A nanobody against 6542_t:CDS:1

The starting design was a nanobody (VHH) of 113 residues, and the model could not place it with confidence on its target, the eukaryotic protein 6542_t:CDS:1. Nothing was measured in the laboratory: all structures and effects on binding described here were computed.

Target sequence: MSLYFRVKNRRTTIFVTSNPQDEIYSIHKVLSSIISKDPKHIRLYNGDNLLDAGQTVESAGLTDEMVLGMTTFDEETDKWEELQIDKPEPADYEVSSYDEDNYGKGKAKA

Starting nanobody sequence: QVQLVESGGGLVQPGRSLRLSCAASGYNIKHSDVAWYRQAPGKQRELVASIINFGPLLYADSVKGRFTISRDNGKNTVYLQMNSLKPEDTAVYYCNVGGNAYWGQGTQVTVSS

A model of the two together, with the target as the first chain:
């Protein structure tokens, strides 16, 4: 049983698949090969929550078609890229009822 | 059935040392963030030290130079070496693994004359 995730970094979206029992670190390794970064220089987020690479996909509560945030370590500044974790748009801003809930069937790669 | 078992707490005099251990079972800490938190009576739980997996060691300002966090992935165990203990270090110390996923029951550290 495979789960599909959309991994977002700024304007980039990368589609990955995993099994519920896979370590989240396995997603780091897939992303590493795609973006040419060391797996240890990748961080993944579910919303504001930094995902621990040692958890399984299932134990971290990840579900099919979830959107994950990604940041990377910037070797030029010797700092981690900042996620918008302290200022995501809270639901109490002018957000209407979530009628925009990912119409595109995010698990399809085409 | 993830279990974190802390040990090594106790009553000690100021200036002495203690070493806390946190043995994990049912969870492999190898790729995980690990941390120690503490909570003093009437206070909020605060971060003491952490090893960010693939990142830096972090320490609260109040413990820098006195406490050292370490891990032994082969023993699936996290440690906190606490030197030069002060009365203000008195608290229940909690082991944390997997970000916010798993917590130990806590071990009491009391620093008193």
């Amino acid at each position: 049983m495979s789960l599909y995730f959309r991994v977002k970094n700024r304007r980039t979206t990368i589609f990955v698949t995993s099994n519920p029992q896979d370590e989240i670190y396995s997603i780091h390794k897939v992303l590493s090969s795609i973006i040419s970064k060391d797996p240890k220089h990748i961080r993944l987020y579910n919303g504001d929550n930094l995902l621990d690479a040692g958890q399984t996909v299932e134990s971290a509560g990840l579900t099919d078609e979830m959107v994950l945030g990604m940041t990377t370590f910037d070797e030029e500044t010797d700092k981690w890229e900042e996620l918008q974790i302290d200022k995501p748009e809270p639901a109490d801003y002018e957000v209407s009822s979530y009628d925009e809930d990912n119409y595109g069937k995010g698990k399809a790669k085409a | 059935q993830v279990q974190l078992v802390e040990s090594g707490g106790g009553l000690v005099q100021p200036g002495r040392s203690l070493r806390l251990s946190c043995a994990a079972s049912g969870y492999n800490i190898k790729h995980s963030d690990v941390a120690w938190y503490r909570q003093a009576p009437g206070k909020q739980r605060e971060l003491v030290a952490s090893i960010i997996n693939f990142g830096p060691l972090l320490y609260a300002d109040s413990v820098k130079g006195r406490f050292t966090i370490s891990r032994d992935n082969g023993k699936n165990t996290v440690y906190l070496q606490m030197n030069s203990l002060k009365p203000e270090d008195t608290a229940v110390y909690y082991c944390n693994v997997g970000g916010n996923a798993y917590w130990g029951q806590g071990t009491q550290v009391t620093v008193s004359s």

Residues are numbered sequentially along each chain, not by an antibody convention. Every substitution was made in the binder, and each design was compared with the working design, meaning the best one up to that point.

1. His31→Tyr, in CDR1, came out behind the starting design in the prediction. The substitution exchanged an imidazole for a larger phenol ring. Neither version had a reliable placement on the target, so no contact could explain the difference, and His31 stayed.

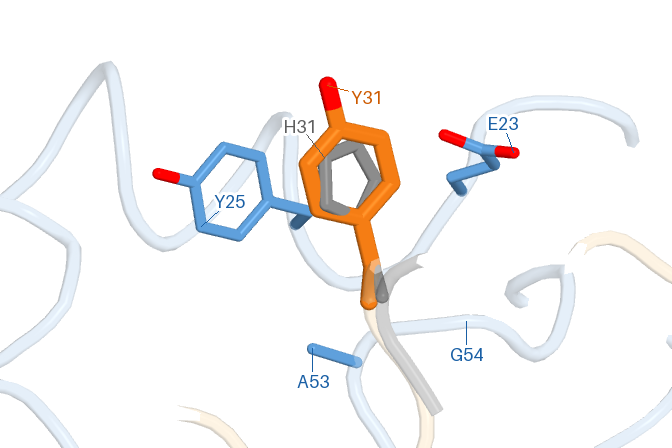
His31→Tyr, with the old side chain in gray, the new one in orange, and target Glu23, Tyr25, Ala53 and Gly54 in blue. In every panel, a dashed line is a polar contact in that particular model; the text goes by what most predictions agree on, which may be fewer bonds.

2. Tyr102→Gly, in CDR3, came out about level with the starting design. The binder's position was uncertain with or without the ring, so the comparison said little about what this residue might do in a formed interface. The substitution was not carried forward.

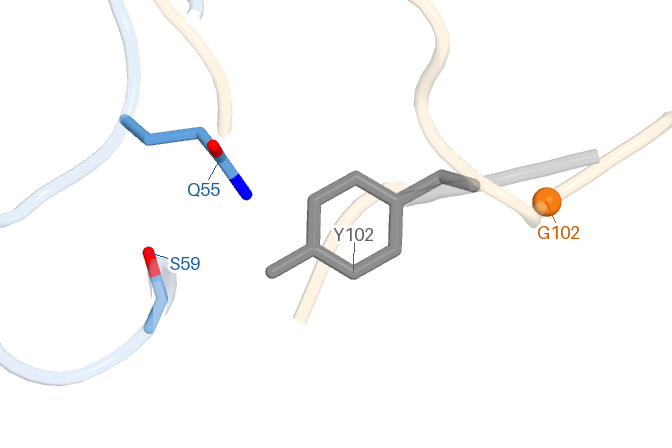
Tyr102→Gly, shown with target Gln55 and Ser59.

3. Asp33→Asn in CDR1, Pro56→Asp in CDR2 and Ala101→Met in CDR3 together came out ahead in the prediction. The binder now took up a defined position. Asn33 made a backbone hydrogen bond to target Asp52 and Met101 lay against target Gln55, while Asp56 had no consistent partner. Removing a negative charge beside Asp52 plausibly helped, as might the longer reach of methionine, but this design could not separate their effects. All three entered the working design.

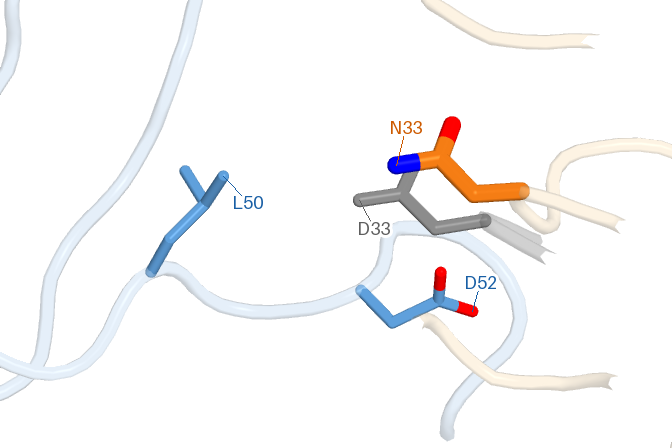
Asp33→Asn, shown with target Leu50 and Asp52.

4. Tyr27→Phe and Ser32→Gly in CDR1, with Phe54→Leu in CDR2, fell behind the working design. Tyr27 and Ser32 had both hydrogen-bonded to target Asp52, with Tyr27 also resting on target Gly54 and Gln55. Phe54 had packed against target Tyr25, His28, Lys40 and Ala53. With two hydroxyls and an aromatic ring removed, the binder no longer had a dependable pose, and any of those losses could have been responsible.

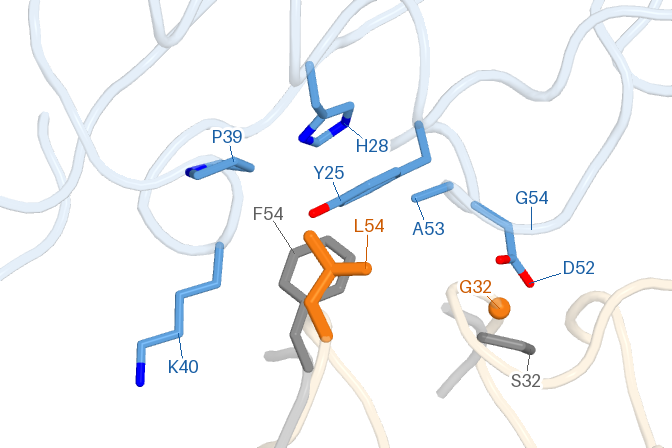
Phe54→Leu and Ser32→Gly, with target residues including Tyr25, His28, Lys40 and Asp52.

5. Asn53→Ser, in CDR2, came out far ahead in the prediction. Asparagine had hydrogen-bonded to target Arg43 and touched target Trp80, both strand residues; serine kept these contacts and also packed against Arg43. Nearby, binder Asp56 gained a salt bridge to that arginine. In CDR1, His31 gained a main-chain hydrogen bond with target Gly54, and Tyr27 traded its bond to Asp52 and its packing on Gly54 and Gln55 for a hydrogen bond to the Gly54 backbone. The shorter side chain probably let both loops seat more favorably. Ser53 was carried forward.

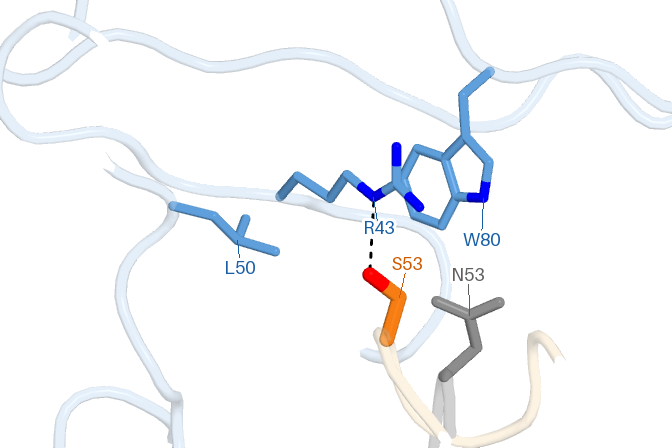
Asn53→Ser, shown with target Arg43, Leu50 and Trp80.

6. Asn33→Asp, a return to the starting residue, put the design far behind. The backbone hydrogen bond to target Asp52 survived, but two carboxylates now sat close together. Binder Gly98 and Gly99 lost their backbone hydrogen bonds to target Gln55 and Asp52 respectively, and Tyr27 resumed its earlier contacts. Since asparagine and aspartate are nearly the same size, charge repulsion was the likeliest cause. Asn33 stayed.

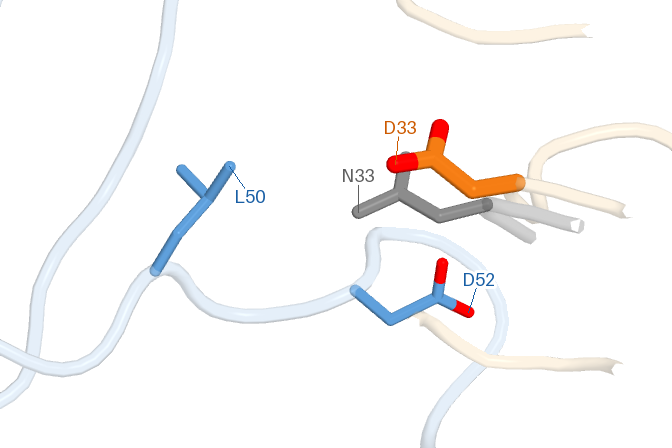
Asn33→Asp, shown with target Leu50 and Asp52.

7. With Gly98→Ala in CDR3, the design came out ahead in the prediction. Residue 98 kept its backbone hydrogen bond to target Gln55, while neighboring Gly99 lost its bond to target Asp52, so the contacts did not explain the gain. Alanine allows fewer backbone conformations than glycine and may have steadied the loop. Ala98 joined the working design.

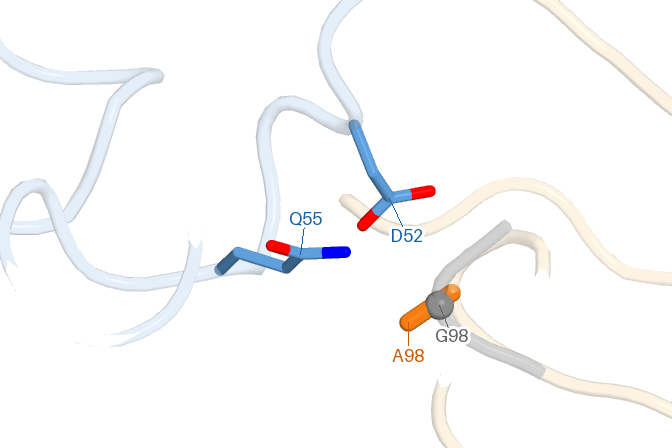
Gly98→Ala, shown with target Asp52 and Gln55.

8. Ile52→Trp, Phe54→Tyr and Asp56→Ile, all in CDR2, came out far behind. Ile52 had only grazed target Arg43, whereas Phe54 had lain against target Tyr25, Lys40 and Ala53, and Asp56 had paired with Arg43 and hydrogen-bonded to target Trp80. The variant could not be placed reliably. Isoleucine can make neither of the aspartate's polar contacts, though the added bulk at the other two positions may also have mattered.

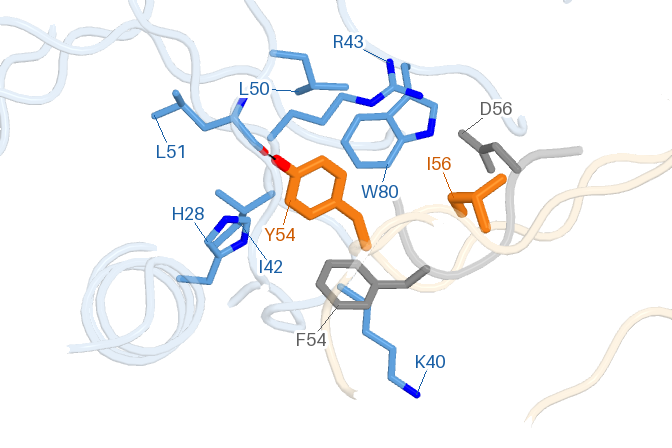
Phe54→Tyr and Asp56→Ile, with target residues including His28, Lys40, Arg43 and Trp80.

9. Tyr27→Phe on its own left the design far behind in the prediction. The tyrosine had hydrogen-bonded to the backbone of target Gly54; phenylalanine merely rested against that residue, and binder His31 lost its packing on target Glu23. As the two side chains differ only by a hydroxyl, that group seemed to help fix CDR1 against the target loop.

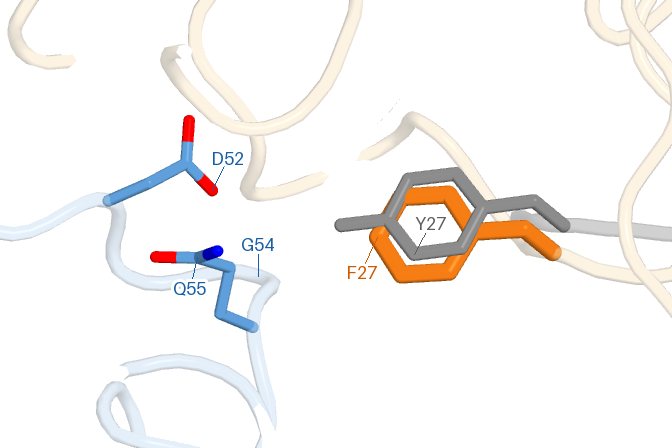
Tyr27→Phe, shown with target Asp52, Gly54 and Gln55.

10. Asn33→Phe also finished far behind the working design. Asparagine had made a backbone hydrogen bond to target Asp52, and with phenylalanine no clear binding mode emerged. Being uncharged was apparently not enough here: a large hydrophobic ring probably fitted poorly beside the target's carboxylate, where a compact amide had been accommodated.

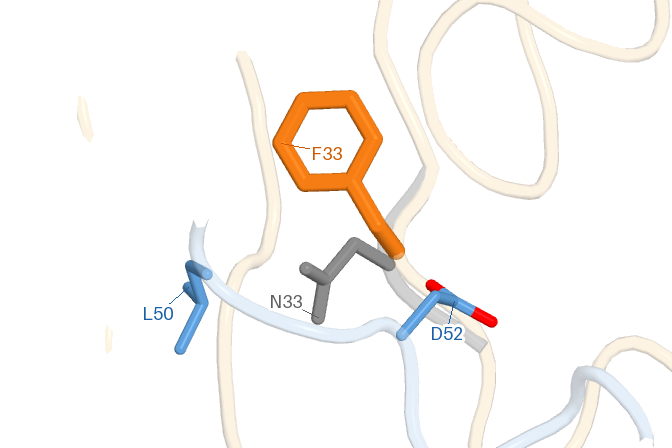
Asn33→Phe laid onto the earlier design's pose, with target Leu50 and Asp52.

11. The prediction put Phe54→Leu, made singly, far behind. Leucine touched the same target residues as phenylalanine, namely Tyr25, Lys40 and Ala53. Packing was lost in all three binder loops, however: His31 with target Glu23, Ser53 with target Trp80, and Met101 with target Ser59. The smaller, branched side chain may have filled the site less well than a flat ring and shifted the whole binder a little.

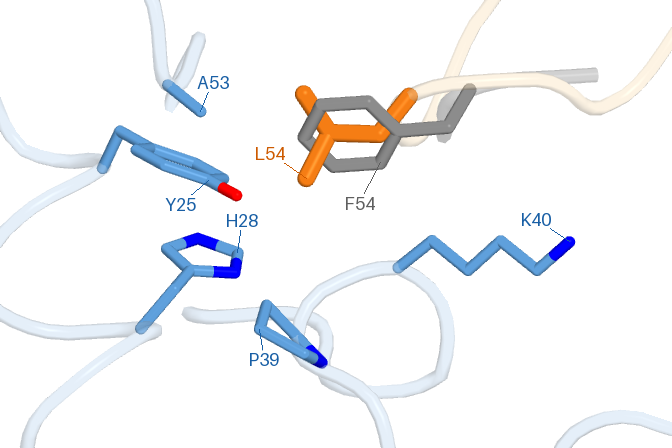
Phe54→Leu, shown with target Tyr25, His28, Pro39, Lys40 and Ala53.

12. Ser32→Gly in CDR1, combined with Ile52→Thr and Asp56→Val in CDR2, came out far behind. Ser32 had hydrogen-bonded to target Asp52, Asp56 had engaged target Arg43 and Trp80, and Ile52 had only brushed Arg43. Afterward the binder's position was uncertain. Losing the hydroxyl and the carboxylate was a reasonable explanation, although no substitution here was isolated.

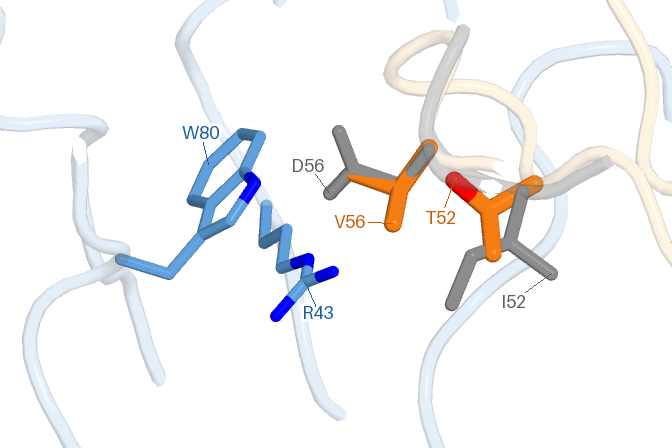
Asp56→Val and Ile52→Thr laid onto the earlier design's pose, with target Arg43 and Trp80.

13. A design carrying His31→Tyr, Asn33→Asp and Phe54→Leu landed far behind in the prediction. Tyr31 kept the histidine's packing on target Glu23, Tyr25 and Ala53 but lacked its hydrogen bonds to Glu23 and Gly54. Asp33 again brought a negative charge close to target Asp52, and Leu54 touched only target Lys40. Elsewhere, target Arg43 lost its packing with Ser53 and its salt bridge with Asp56, and Met101 left target Ser59. Asp33 and Leu54 had each been costly alone, so the share due to Tyr31 was unclear.

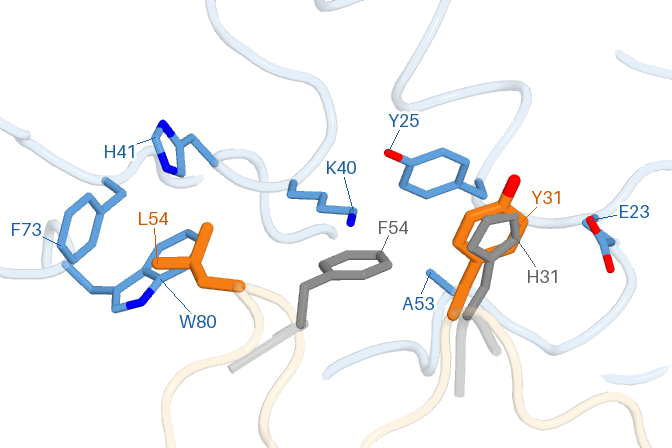
His31→Tyr and Phe54→Leu, with target residues including Glu23, Tyr25, Lys40 and Ala53.

14. Ser32→Thr, Ile52→Trp and Ser53→Lys together fell far behind the working design. The serines had hydrogen-bonded to target Asp52 and Arg43 respectively, with Ile52 at the fringe of the interface, and the variant had no trustworthy pose. All three substitutions added bulk, and lysine would also have put a positive charge next to Arg43. Crowding, repulsion or both could have accounted for the result.

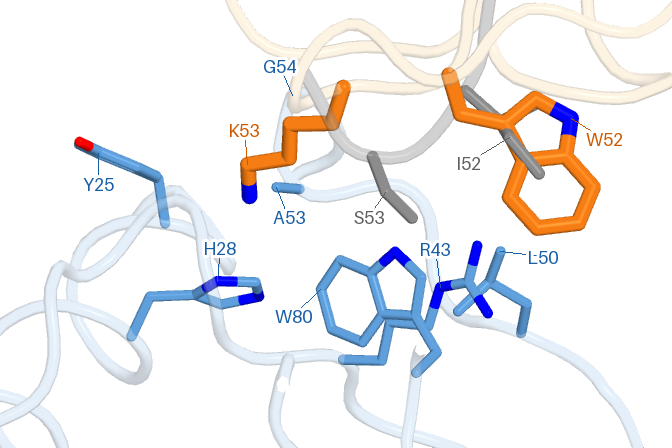
Ser53→Lys and Ile52→Trp laid onto the earlier design's pose, with target residues including Arg43, Leu50 and Trp80.

15. His31→Thr came out far behind in the prediction. Histidine had hydrogen-bonded to target Glu23, packed against Glu23, Tyr25 and Ala53, and paired its main chain with that of target Gly54. With threonine the model found no settled arrangement. A short, β-branched side chain probably could not both reach the glutamate and cover the surface beneath the ring.

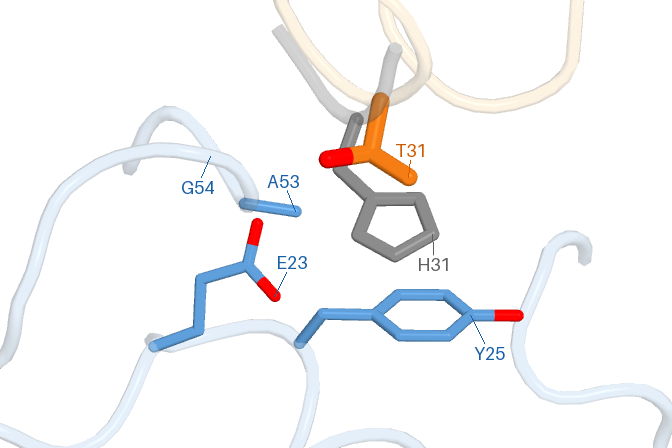
His31→Thr laid onto the earlier design's pose, with target Glu23, Tyr25, Ala53 and Gly54.

16. With Ser53→Leu, the design dropped far behind. Serine had fitted against target Arg43 and Trp80 while hydrogen-bonding to the arginine, and the leucine variant could not be confidently positioned. Leucine is close to asparagine in size but has no polar group. Taken with design 5, this suggested that the site favored both small size and the ability to form a hydrogen bond.

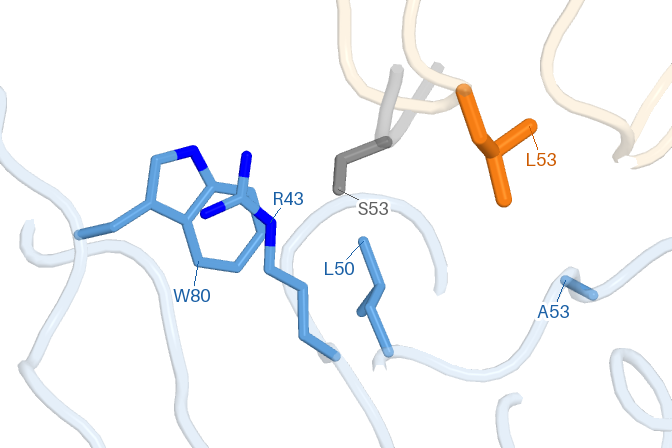
Ser53→Leu, shown with target Arg43, Leu50, Ala53 and Trp80.

17. Phe54→Met and Asp56→Trp in CDR2, with Met101→Tyr in CDR3, came out far behind in the prediction. They replaced the ring lying on target Tyr25, Lys40 and Ala53, the acid engaging target Arg43 and Trp80, and the flexible chain against target Gln55 and Ser59. No well-defined complex remained, and the loss could not be assigned to any one substitution.

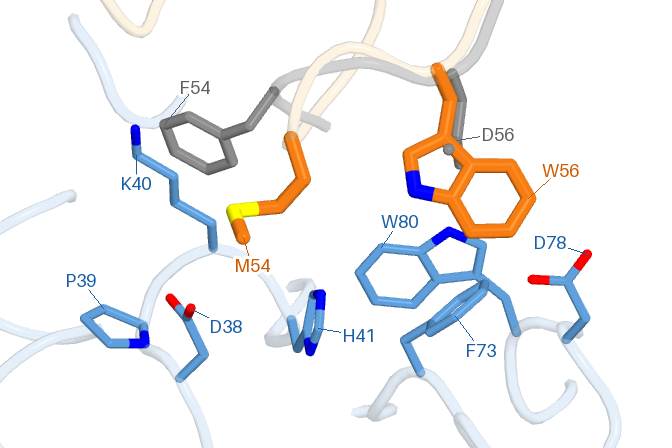
Phe54→Met and Asp56→Trp laid onto the earlier design's pose, with target residues including Pro39, Lys40, Phe73 and Trp80.

18. Phe54→Tyr alone ended far behind the working design. The ring still lay against target Tyr25 and Lys40 but no longer touched target Ala53, and binder His31 lost its packing on target Glu23. The added hydroxyl showed no hydrogen bond to the target, so it may have displaced the ring while offering nothing in return.

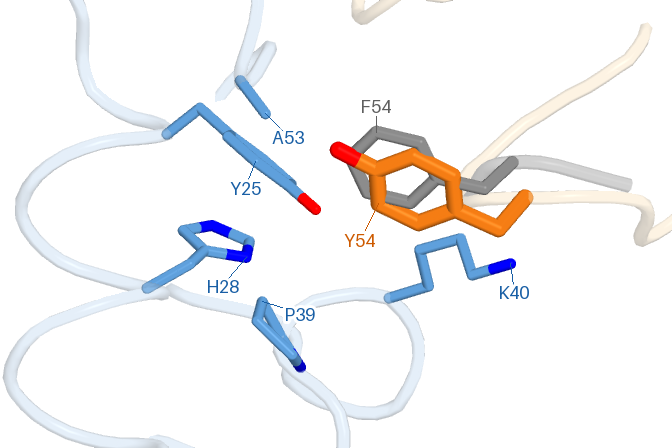
Phe54→Tyr, shown with target Tyr25, His28, Pro39, Lys40 and Ala53.

The best design overall was design 7, which carried Asp33→Asn, Asn53→Ser, Pro56→Asp, Gly98→Ala and Ala101→Met. It came out far ahead of the starting design in the prediction and had a confidently modelled interface.

Final nanobody sequence: QVQLVESGGGLVQPGRSLRLSCAASGYNIKHSNVAWYRQAPGKQRELVASIISFGDLLYADSVKGRFTISRDNGKNTVYLQMNSLKPEDTAVYYCNVAGNMYWGQGTQVTVSS

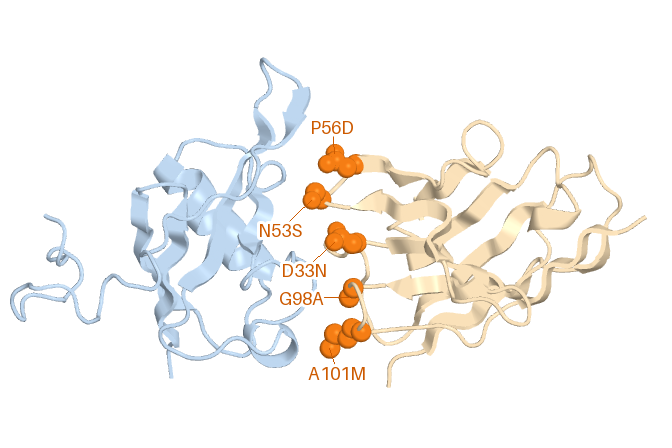
The whole final complex, with the target in pale blue, the binder in pale orange and the side chains that differ from the start as orange spheres.

Against this target, the predictions favored a binder that hydrogen-bonded along the target loop from Asp52 to Gln55 while also engaging the surface around Tyr25 and the Arg43 and Trp80 pair. In CDR1, that meant a tyrosine at 27 for the Gly54 backbone, a histidine at 31 that both packed and bonded to Glu23, and a compact, neutral asparagine at 33 beside Asp52. Binder Ser32 also bonded to Asp52, though it was never changed alone.

In CDR2, the predictions favored a small polar serine at 53 against Arg43 and Trp80, and a plain phenyl ring at 54 against target Tyr25, Lys40 and Ala53. An aspartate at 56 complemented Arg43, and in CDR3 a methionine at 101 covered target Gln55 and Ser59, but support for both came only from combined substitutions. Alanine was preferred to glycine at 98.

The changes to avoid, by these predictions, were a negative charge or a large ring at 33, a larger side chain at 53, and threonine in place of the ring at 31. Even conservative exchanges deserved caution: removing a hydroxyl at 27, adding one at 54 or putting leucine there each preserved much of the local contact yet carried a large cost in predicted binding.